Ranked variants of a minibinder against a phage major tail tube protein

The target was a phage major tail tube protein, with the sequence: MALPHKLKNMNLFFNGDNWQGKAEEITLPKLTRKLEAYRAGGMNGAAHVDLGLEDDALGMEMTLGGMEAQLYKQWGIAEIDGVPLRFAGAYQRDDTGETIACEVVVRGRLSEIDPGSAKQGDNTQVKCSFKPTYYRLVWNGADLIEIDVINMVEKVDGKDRLAEQRAAIGL

The starting minibinder had the sequence: SPEGIIFFNFISMILKAGGPEMEPLRPTHDELAAAVEELKADDVEETRERIRRLLREFEARVNEIRAAQW

Here is the predicted structure of the unmutated complex.
Amino acid sequence: MALPHKLKNMNLFFNGDNWQGKAEEITLPKLTRKLEAYRAGGMNGAAHVDLGLEDDALGMEMTLGGMEAQLYKQWGIAEIDGVPLRFAGAYQRDDTGETIACEVVVRGRLSEIDPGSAKQGDNTQVKCSFKPTYYRLVWNGADLIEIDVINMVEKVDGKDRLAEQRAAIGL
Amino acid sequence: SPEGIIFFNFISMILKAGGPEMEPLRPTHDELAAAVEELKADDVEETRERIRRLLREFEARVNEIRAAQW
């Protein structure tokens, strides 16, 4: 029986800077499919249609163990493409020692920085919310999923699921 | 599947993720939202074509914003 691959180590890169040891917890983006009933002008029954992602999908949260000036420097960035954030995780299968390198690359904007209460002697926890418009899941060096909301791209296992639809509307 | 509905959801994500520099995109988004609801109720070619036009206008606006940020 194969045991699961469990996270053994992780790192966070914020705007290209290595934040090793600074992230205590990372809530990785959800991939939430929007499925809605859809009825053509005929009299047939409704069908559930894949409308892409829920409009609040891809949200990412992180808890940092300390105050980071570089975090605050990115507050209110004006670039439509946002700022890059990269999670790098090492997942290992305990029965074989097999290790998977998993990377989640996002680009987006900070939507919240919550430094919490300031108390002498307490651990510092800064909670951040990040709203991406770009998402890439890399599994052992292979791009498994790539979603670029701004450029209207969705690739799964190297195949762009939206290319024909973009061509049909001139994009 | 109906062209454009998937892309409307992407546009909603852009507006939710962005700051004030994305607000010029909102009028086109709101027109598109209305057209998408109309399409869901009655899928006719006239509505599909309006959605295609609005998506192309949205992309053009995004590219203008991106070019201004160099």

All structures and outcomes described here were predicted by computer, and none was measured in the laboratory.

The first variant was K40Y/A41L, in the binder's second helix. K40 formed a salt bridge with target E36, and A41 only grazed target R39. Computed binding went down, so the starting design remained the baseline. The variant could not be placed reliably on the target. Two larger side chains may have crowded this edge of the site, but their effects could not be separated.

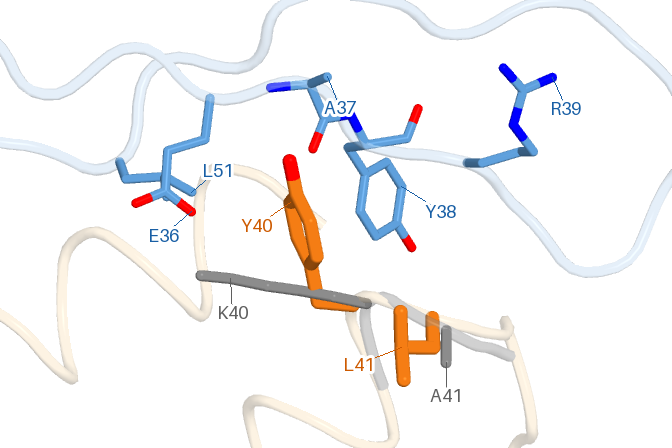
K40Y/A41L laid onto the earlier pose near target E36, Y38 and R39, with old side chains gray, new ones orange and target residues blue. Here and below, any dashes link polar atoms that lie close in one sampled model; the text counts only contacts that most of the models share.

F7A changed a first-helix phenylalanine that lay against target M152, L162, Q165, R166 and I169. The predicted effect was negative, and no dependable bound structure emerged. Alanine probably left bare a patch that the ring had covered, made of hydrophobic side chains and the carbon stems of polar ones.

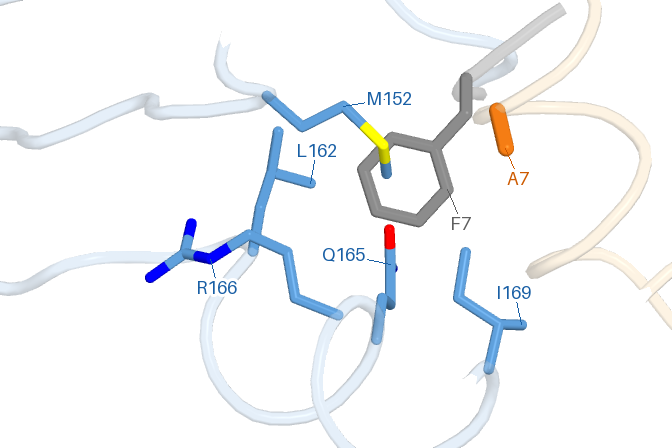
F7A beside target M152, L162, Q165, R166 and I169.

E59K reversed a charge in the third helix, where E59 rested on target L171. Computed binding went up sharply, and this variant became the baseline. K59 kept that contact and also reached target N151 and M152. Elsewhere, binder E3, F7 and R66 gained contacts with target Q165, L171 and I150, respectively, although some others were lost. Lysine's long, flexible stem may suit this largely nonpolar surface better than glutamate, which holds its charge closer to the backbone.

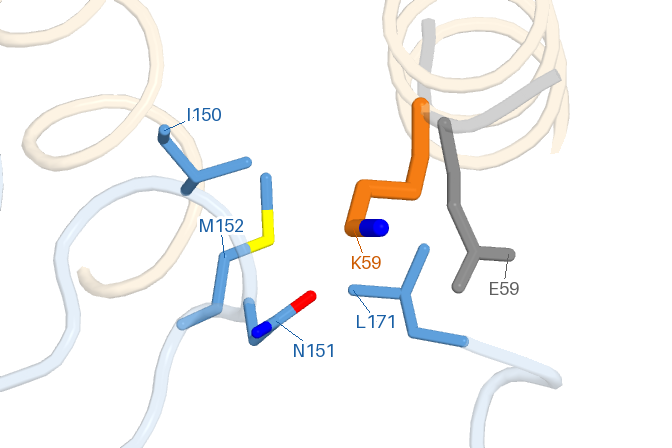
E59K with target I150, N151, M152 and L171.

M13G/M22Q replaced two methionines. M13, in the first helix, contacted target L53, L58 and V149, while M22, in the second, met target I80. The pair was predicted to be strongly deleterious, and the binder's placement became uncertain. Glycine removes the side chain and tends to destabilize helices, while glutamine offers a polar group to a hydrophobic partner. Either could have caused the loss.

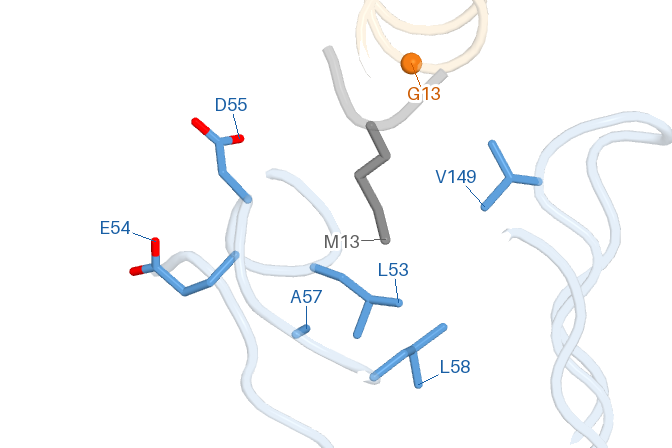
M13G near target L53, D55, A57, L58 and V149.

In I6W/R66S, the first-helix isoleucine had touched target L51 and L162. The third-helix arginine had lain along target I80 and I150 and formed a salt bridge with target D81. Computed binding fell steeply. W6 retained only the L162 contact, and S66 scarcely reached I80. Tryptophan may have fitted poorly, and serine could not replace the charge pair, but the share due to each was unknown.

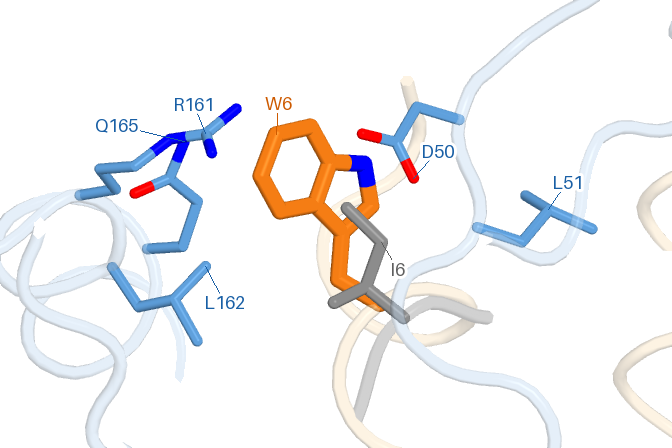
I6W among target D50, L51, R161, L162 and Q165.

L55A/R56M altered neighbors in the third helix. L55 had only slight contact with target I169 and L171, whereas R56 hydrogen-bonded to the backbone of target I169 and leaned on target G170. These mutations were expected to hurt considerably. A55 just brushed I169, and M56 lay against it without the hydrogen bond. Binder F7 also lost target L171. The missing backbone bond was a plausible cause, though trimming L55 could also have loosened the binder's fold.

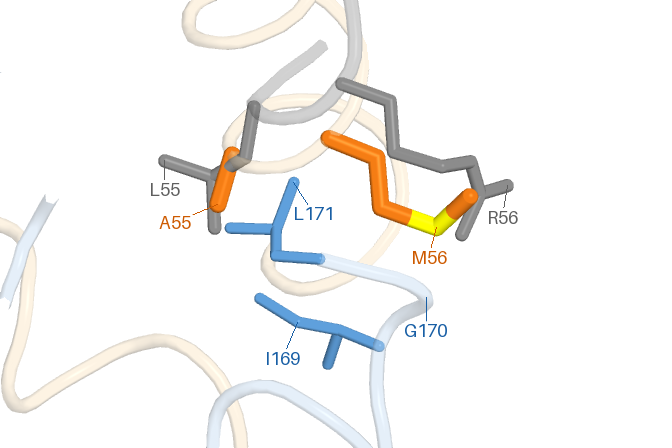
L55A/R56M next to target I169, G170 and L171.

P2N replaced a proline at the start of the first helix that only skimmed target Y38. It was predicted to be neutral and was not carried forward. N2 made a similarly faint contact with target V49, suggesting that this position contributed little. Binder D43 lost its hydrogen bond to target Y38, while binder E21 gained contact with target A78.

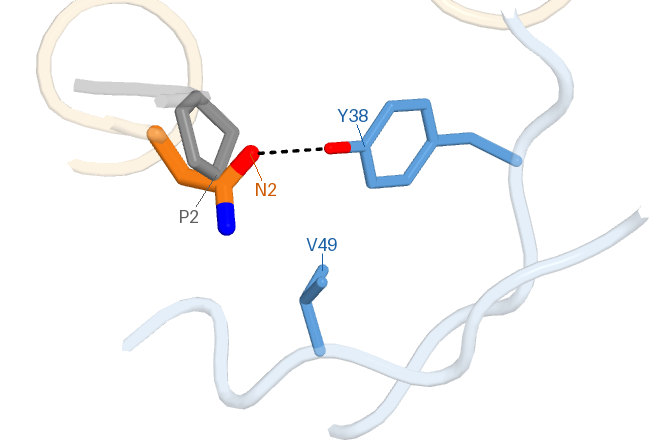
P2N with target Y38 and V49.

W70Q changed the binder's C-terminal residue, which had only marginal contact with target D81. The predicted effect was strongly negative. Q70 found no lasting partner, and the binder shifted: its I5 and I6 left target L51, and I6 met target Q165 and I169 instead. The tryptophan's own contacts did not explain so large a loss, though it may have supported the binder's structure.

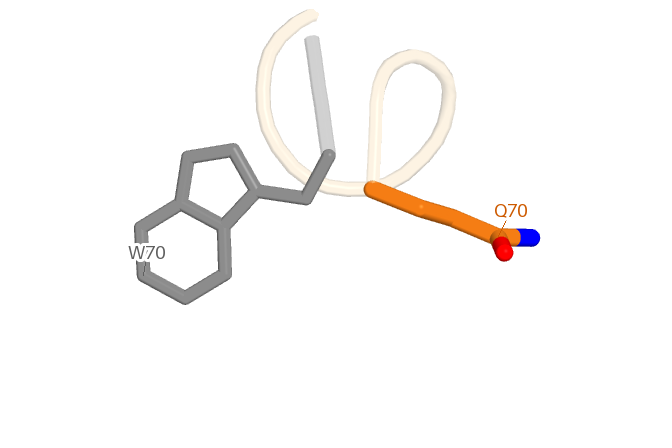
W70Q with the old binder laid onto the new pose and no target residue close enough to be drawn.

D43M/Q69R involved two hydrogen-bonding residues. D43, in a binder loop, bonded to target Y38 and touched target A40. Q69, in the third helix, bonded to the backbone of target A78 and I80 and contacted target E79. Computed binding dropped a long way, leaving no trustworthy model of the complex. Methionine cannot reproduce aspartate's bond, and arginine differs from glutamine in reach and charge. However, P2N had shed the D43 bond without net harm, so that loss alone seemed an insufficient explanation.

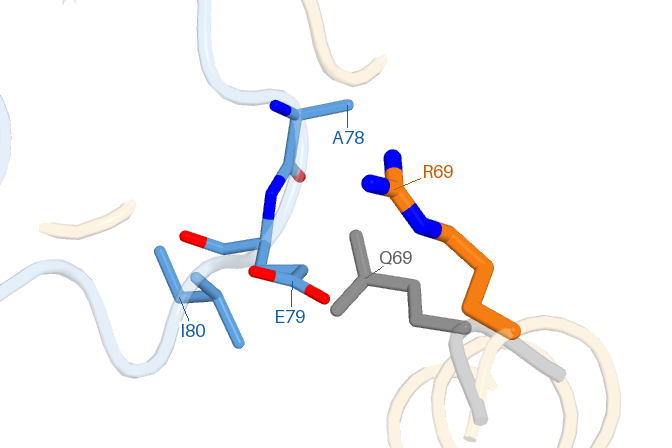
Q69R laid onto the earlier pose beside target A78, E79 and I80.

F7L/R26F paired an interface position with one away from the target. F7 now contacted target M152, L162, Q165, R166, I169 and L171, while R26, in the second helix, had no consistent target partner. The combination was predicted to be highly deleterious. Its bound arrangement was too uncertain to read. Leucine probably covered less of the patch than phenylalanine, and R26F may have disturbed the binder itself.

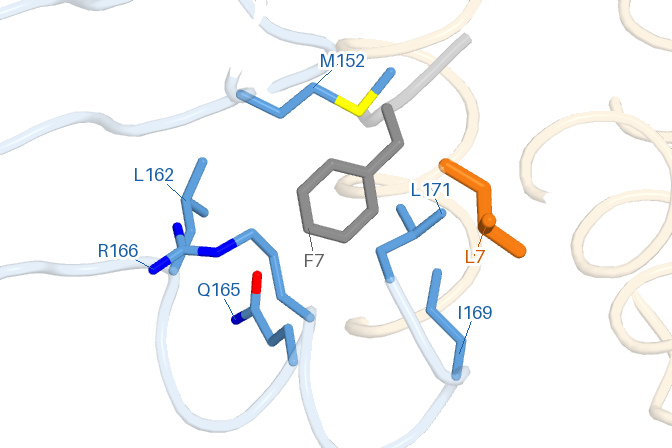
F7L laid onto the earlier pose among target M152, L162, Q165, R166, I169 and L171.

E21Y replaced a second-helix glutamate that formed a salt bridge with target R109. Computed binding went down by a wide margin. Y21 lay against target A78 without the salt bridge, and binder K59 and R66 lost target M152 and I150, respectively. The charge pair probably helped to hold this end of the interface in a way that an uncharged ring could not.

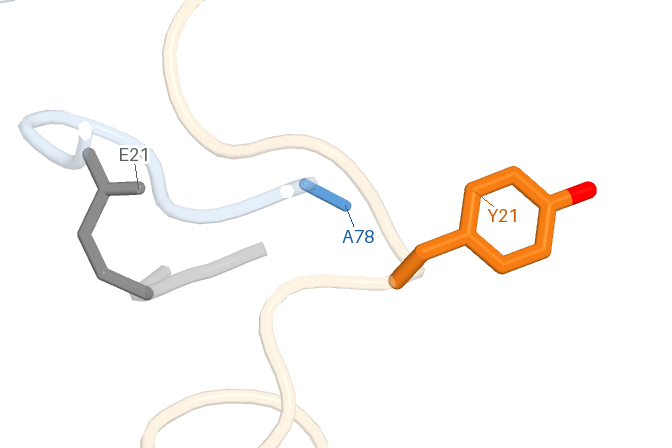
E21Y near target A78, with the old binder laid onto the new pose.

G4L/M22Y enlarged two residues. G4, in the first helix, had no persistent target contact, and M22 rested on target I80. The predicted effect was positive, and both mutations joined E59K in the baseline. L4 reached target I169, while Y22 contacted target I150 and hydrogen-bonded to target D81. Leucine adds nonpolar surface and favors a helix more than glycine does, and tyrosine combines a hydrophobic ring with a polar tip, so either might have supplied the gain. It came despite binder E21 approaching the like-charged target D81 and binder D43 losing its bond to target Y38.

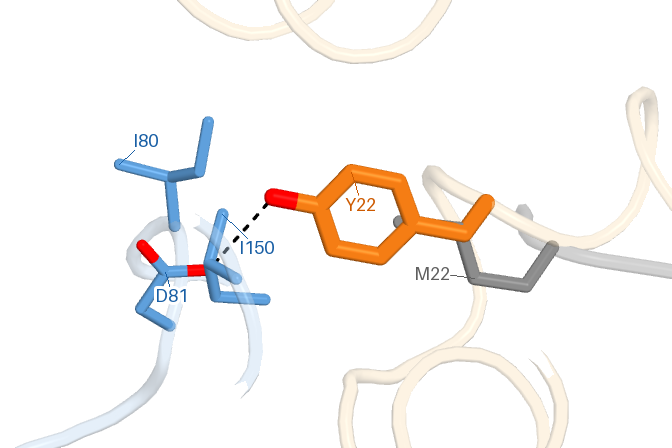
M22Y with target I80, D81 and I150.

I14K put a charge in the first helix, where isoleucine had sat against target V149 and I150. The mutation was expected to hurt badly. K14 kept only I150, and binder L4 lost target I169 as the binder's N-terminal end picked up contacts with target Y38. The likely cost was moving a charged group out of water and onto a hydrophobic surface with no compensating salt bridge.

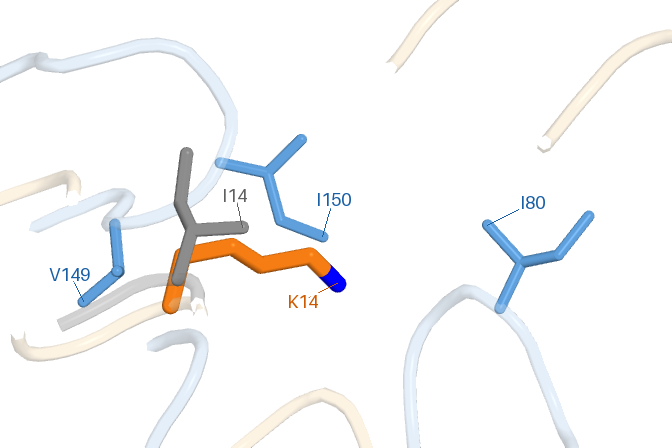
I14K beside target I80, V149 and I150.

F7L was then made alone, replacing the ring that spanned target M152, L162, Q165, R166, I169 and L171. Computed binding declined. L7 still touched M152, L162 and Q165 but fell short of the rest. Together with F7A, this suggested that the position needed the breadth of the ring as well as its hydrophobic character.

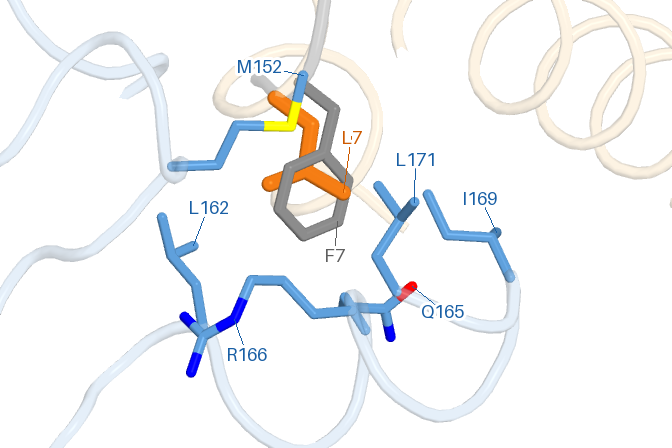
F7L with target M152, L162, Q165, R166, I169 and L171.

I11A shortened a first-helix side chain that pressed against target M152. The change was predicted to be beneficial and was added to the baseline. A11 hardly reached M152, but binder K59 regained the contact with that residue that it had lost with G4L/M22Y. The smaller side chain may have made room for the lysine, and alanine's preference for helices could also have helped.

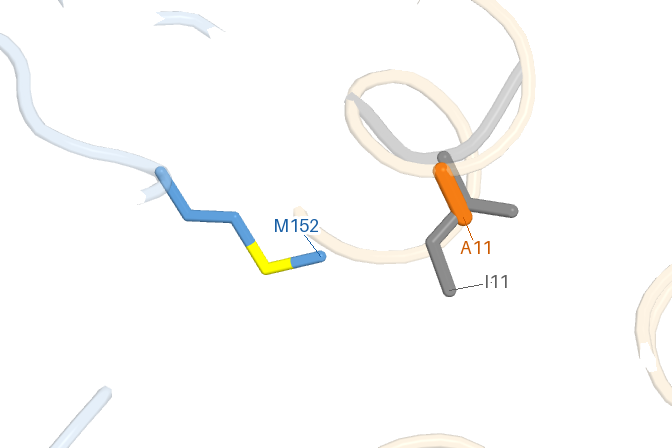
I11A next to target M152.

K40N changed the second-helix lysine, which in this baseline had only a glancing contact with target E36. Computed binding stayed about level, and the baseline was kept. N40 had no regular target partner, and hydrogen bonds from binder G18 to target R109 and from binder Y22 to target D81 disappeared. K40 apparently contributed little by this stage, and the Y22 bond may have been dispensable too.

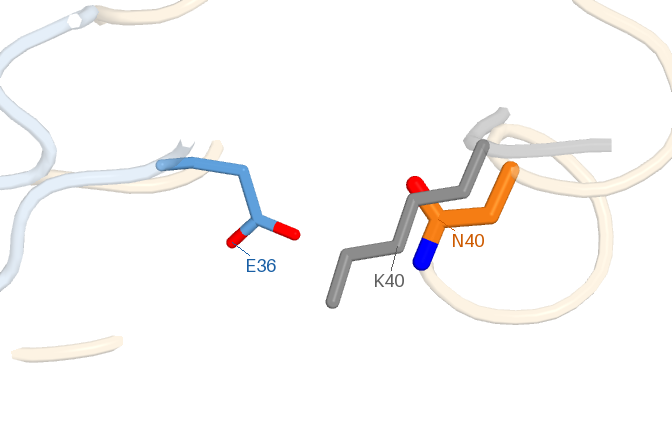
K40N near target E36.

The best design overall carried G4L/I11A/M22Y/E59K, and its predicted binding was far better than that of the start. Its sequence was: SPELIIFFNFASMILKAGGPEYEPLRPTHDELAAAVEELKADDVEETRERIRRLLREFKARVNEIRAAQW

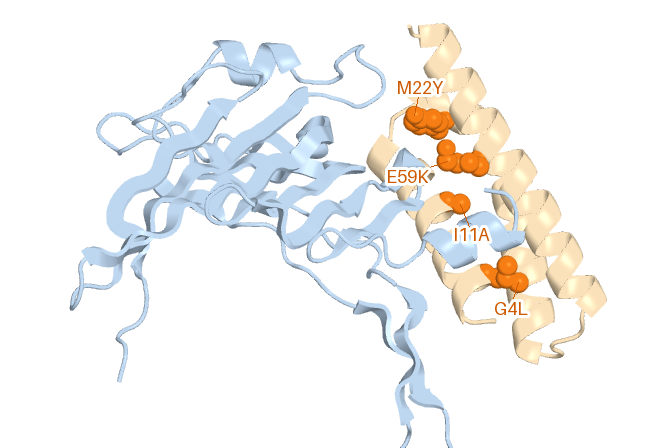
The whole final complex, with the target pale blue, the binder pale orange and the side chains that differ from the start as orange spheres.

Taken together, the predictions favored a first helix that laid a hydrophobic face across the target. Single mutations gave the clearest support to a broad aromatic side chain at binder position 7, against the target patch around M152, L162 and I169, and to a nonpolar one at position 14, against target V149 and I150. Binder I5, I6, F10 and M13 extended this face in the confidently modelled final complex, though none was tested alone. Position 11 did better with alanine than with isoleucine, and L4 and Y22 were favored as a pair.

Around that face, the predictions favored an acidic residue at binder position 21 to pair with target R109, and lysine at position 59 to reach target N151, M152 and L171. Binder R56, bonded to the backbone of target I169, and binder R66, paired with target D81, also appeared worth keeping, although the evidence came from double mutations. Binder positions 2 and 40 tolerated asparagine. The predictions argued against shrinking F7, putting a charge at position 14, trading the E21 salt bridge for a ring, and treating W70 as expendable because it made so little contact with the target.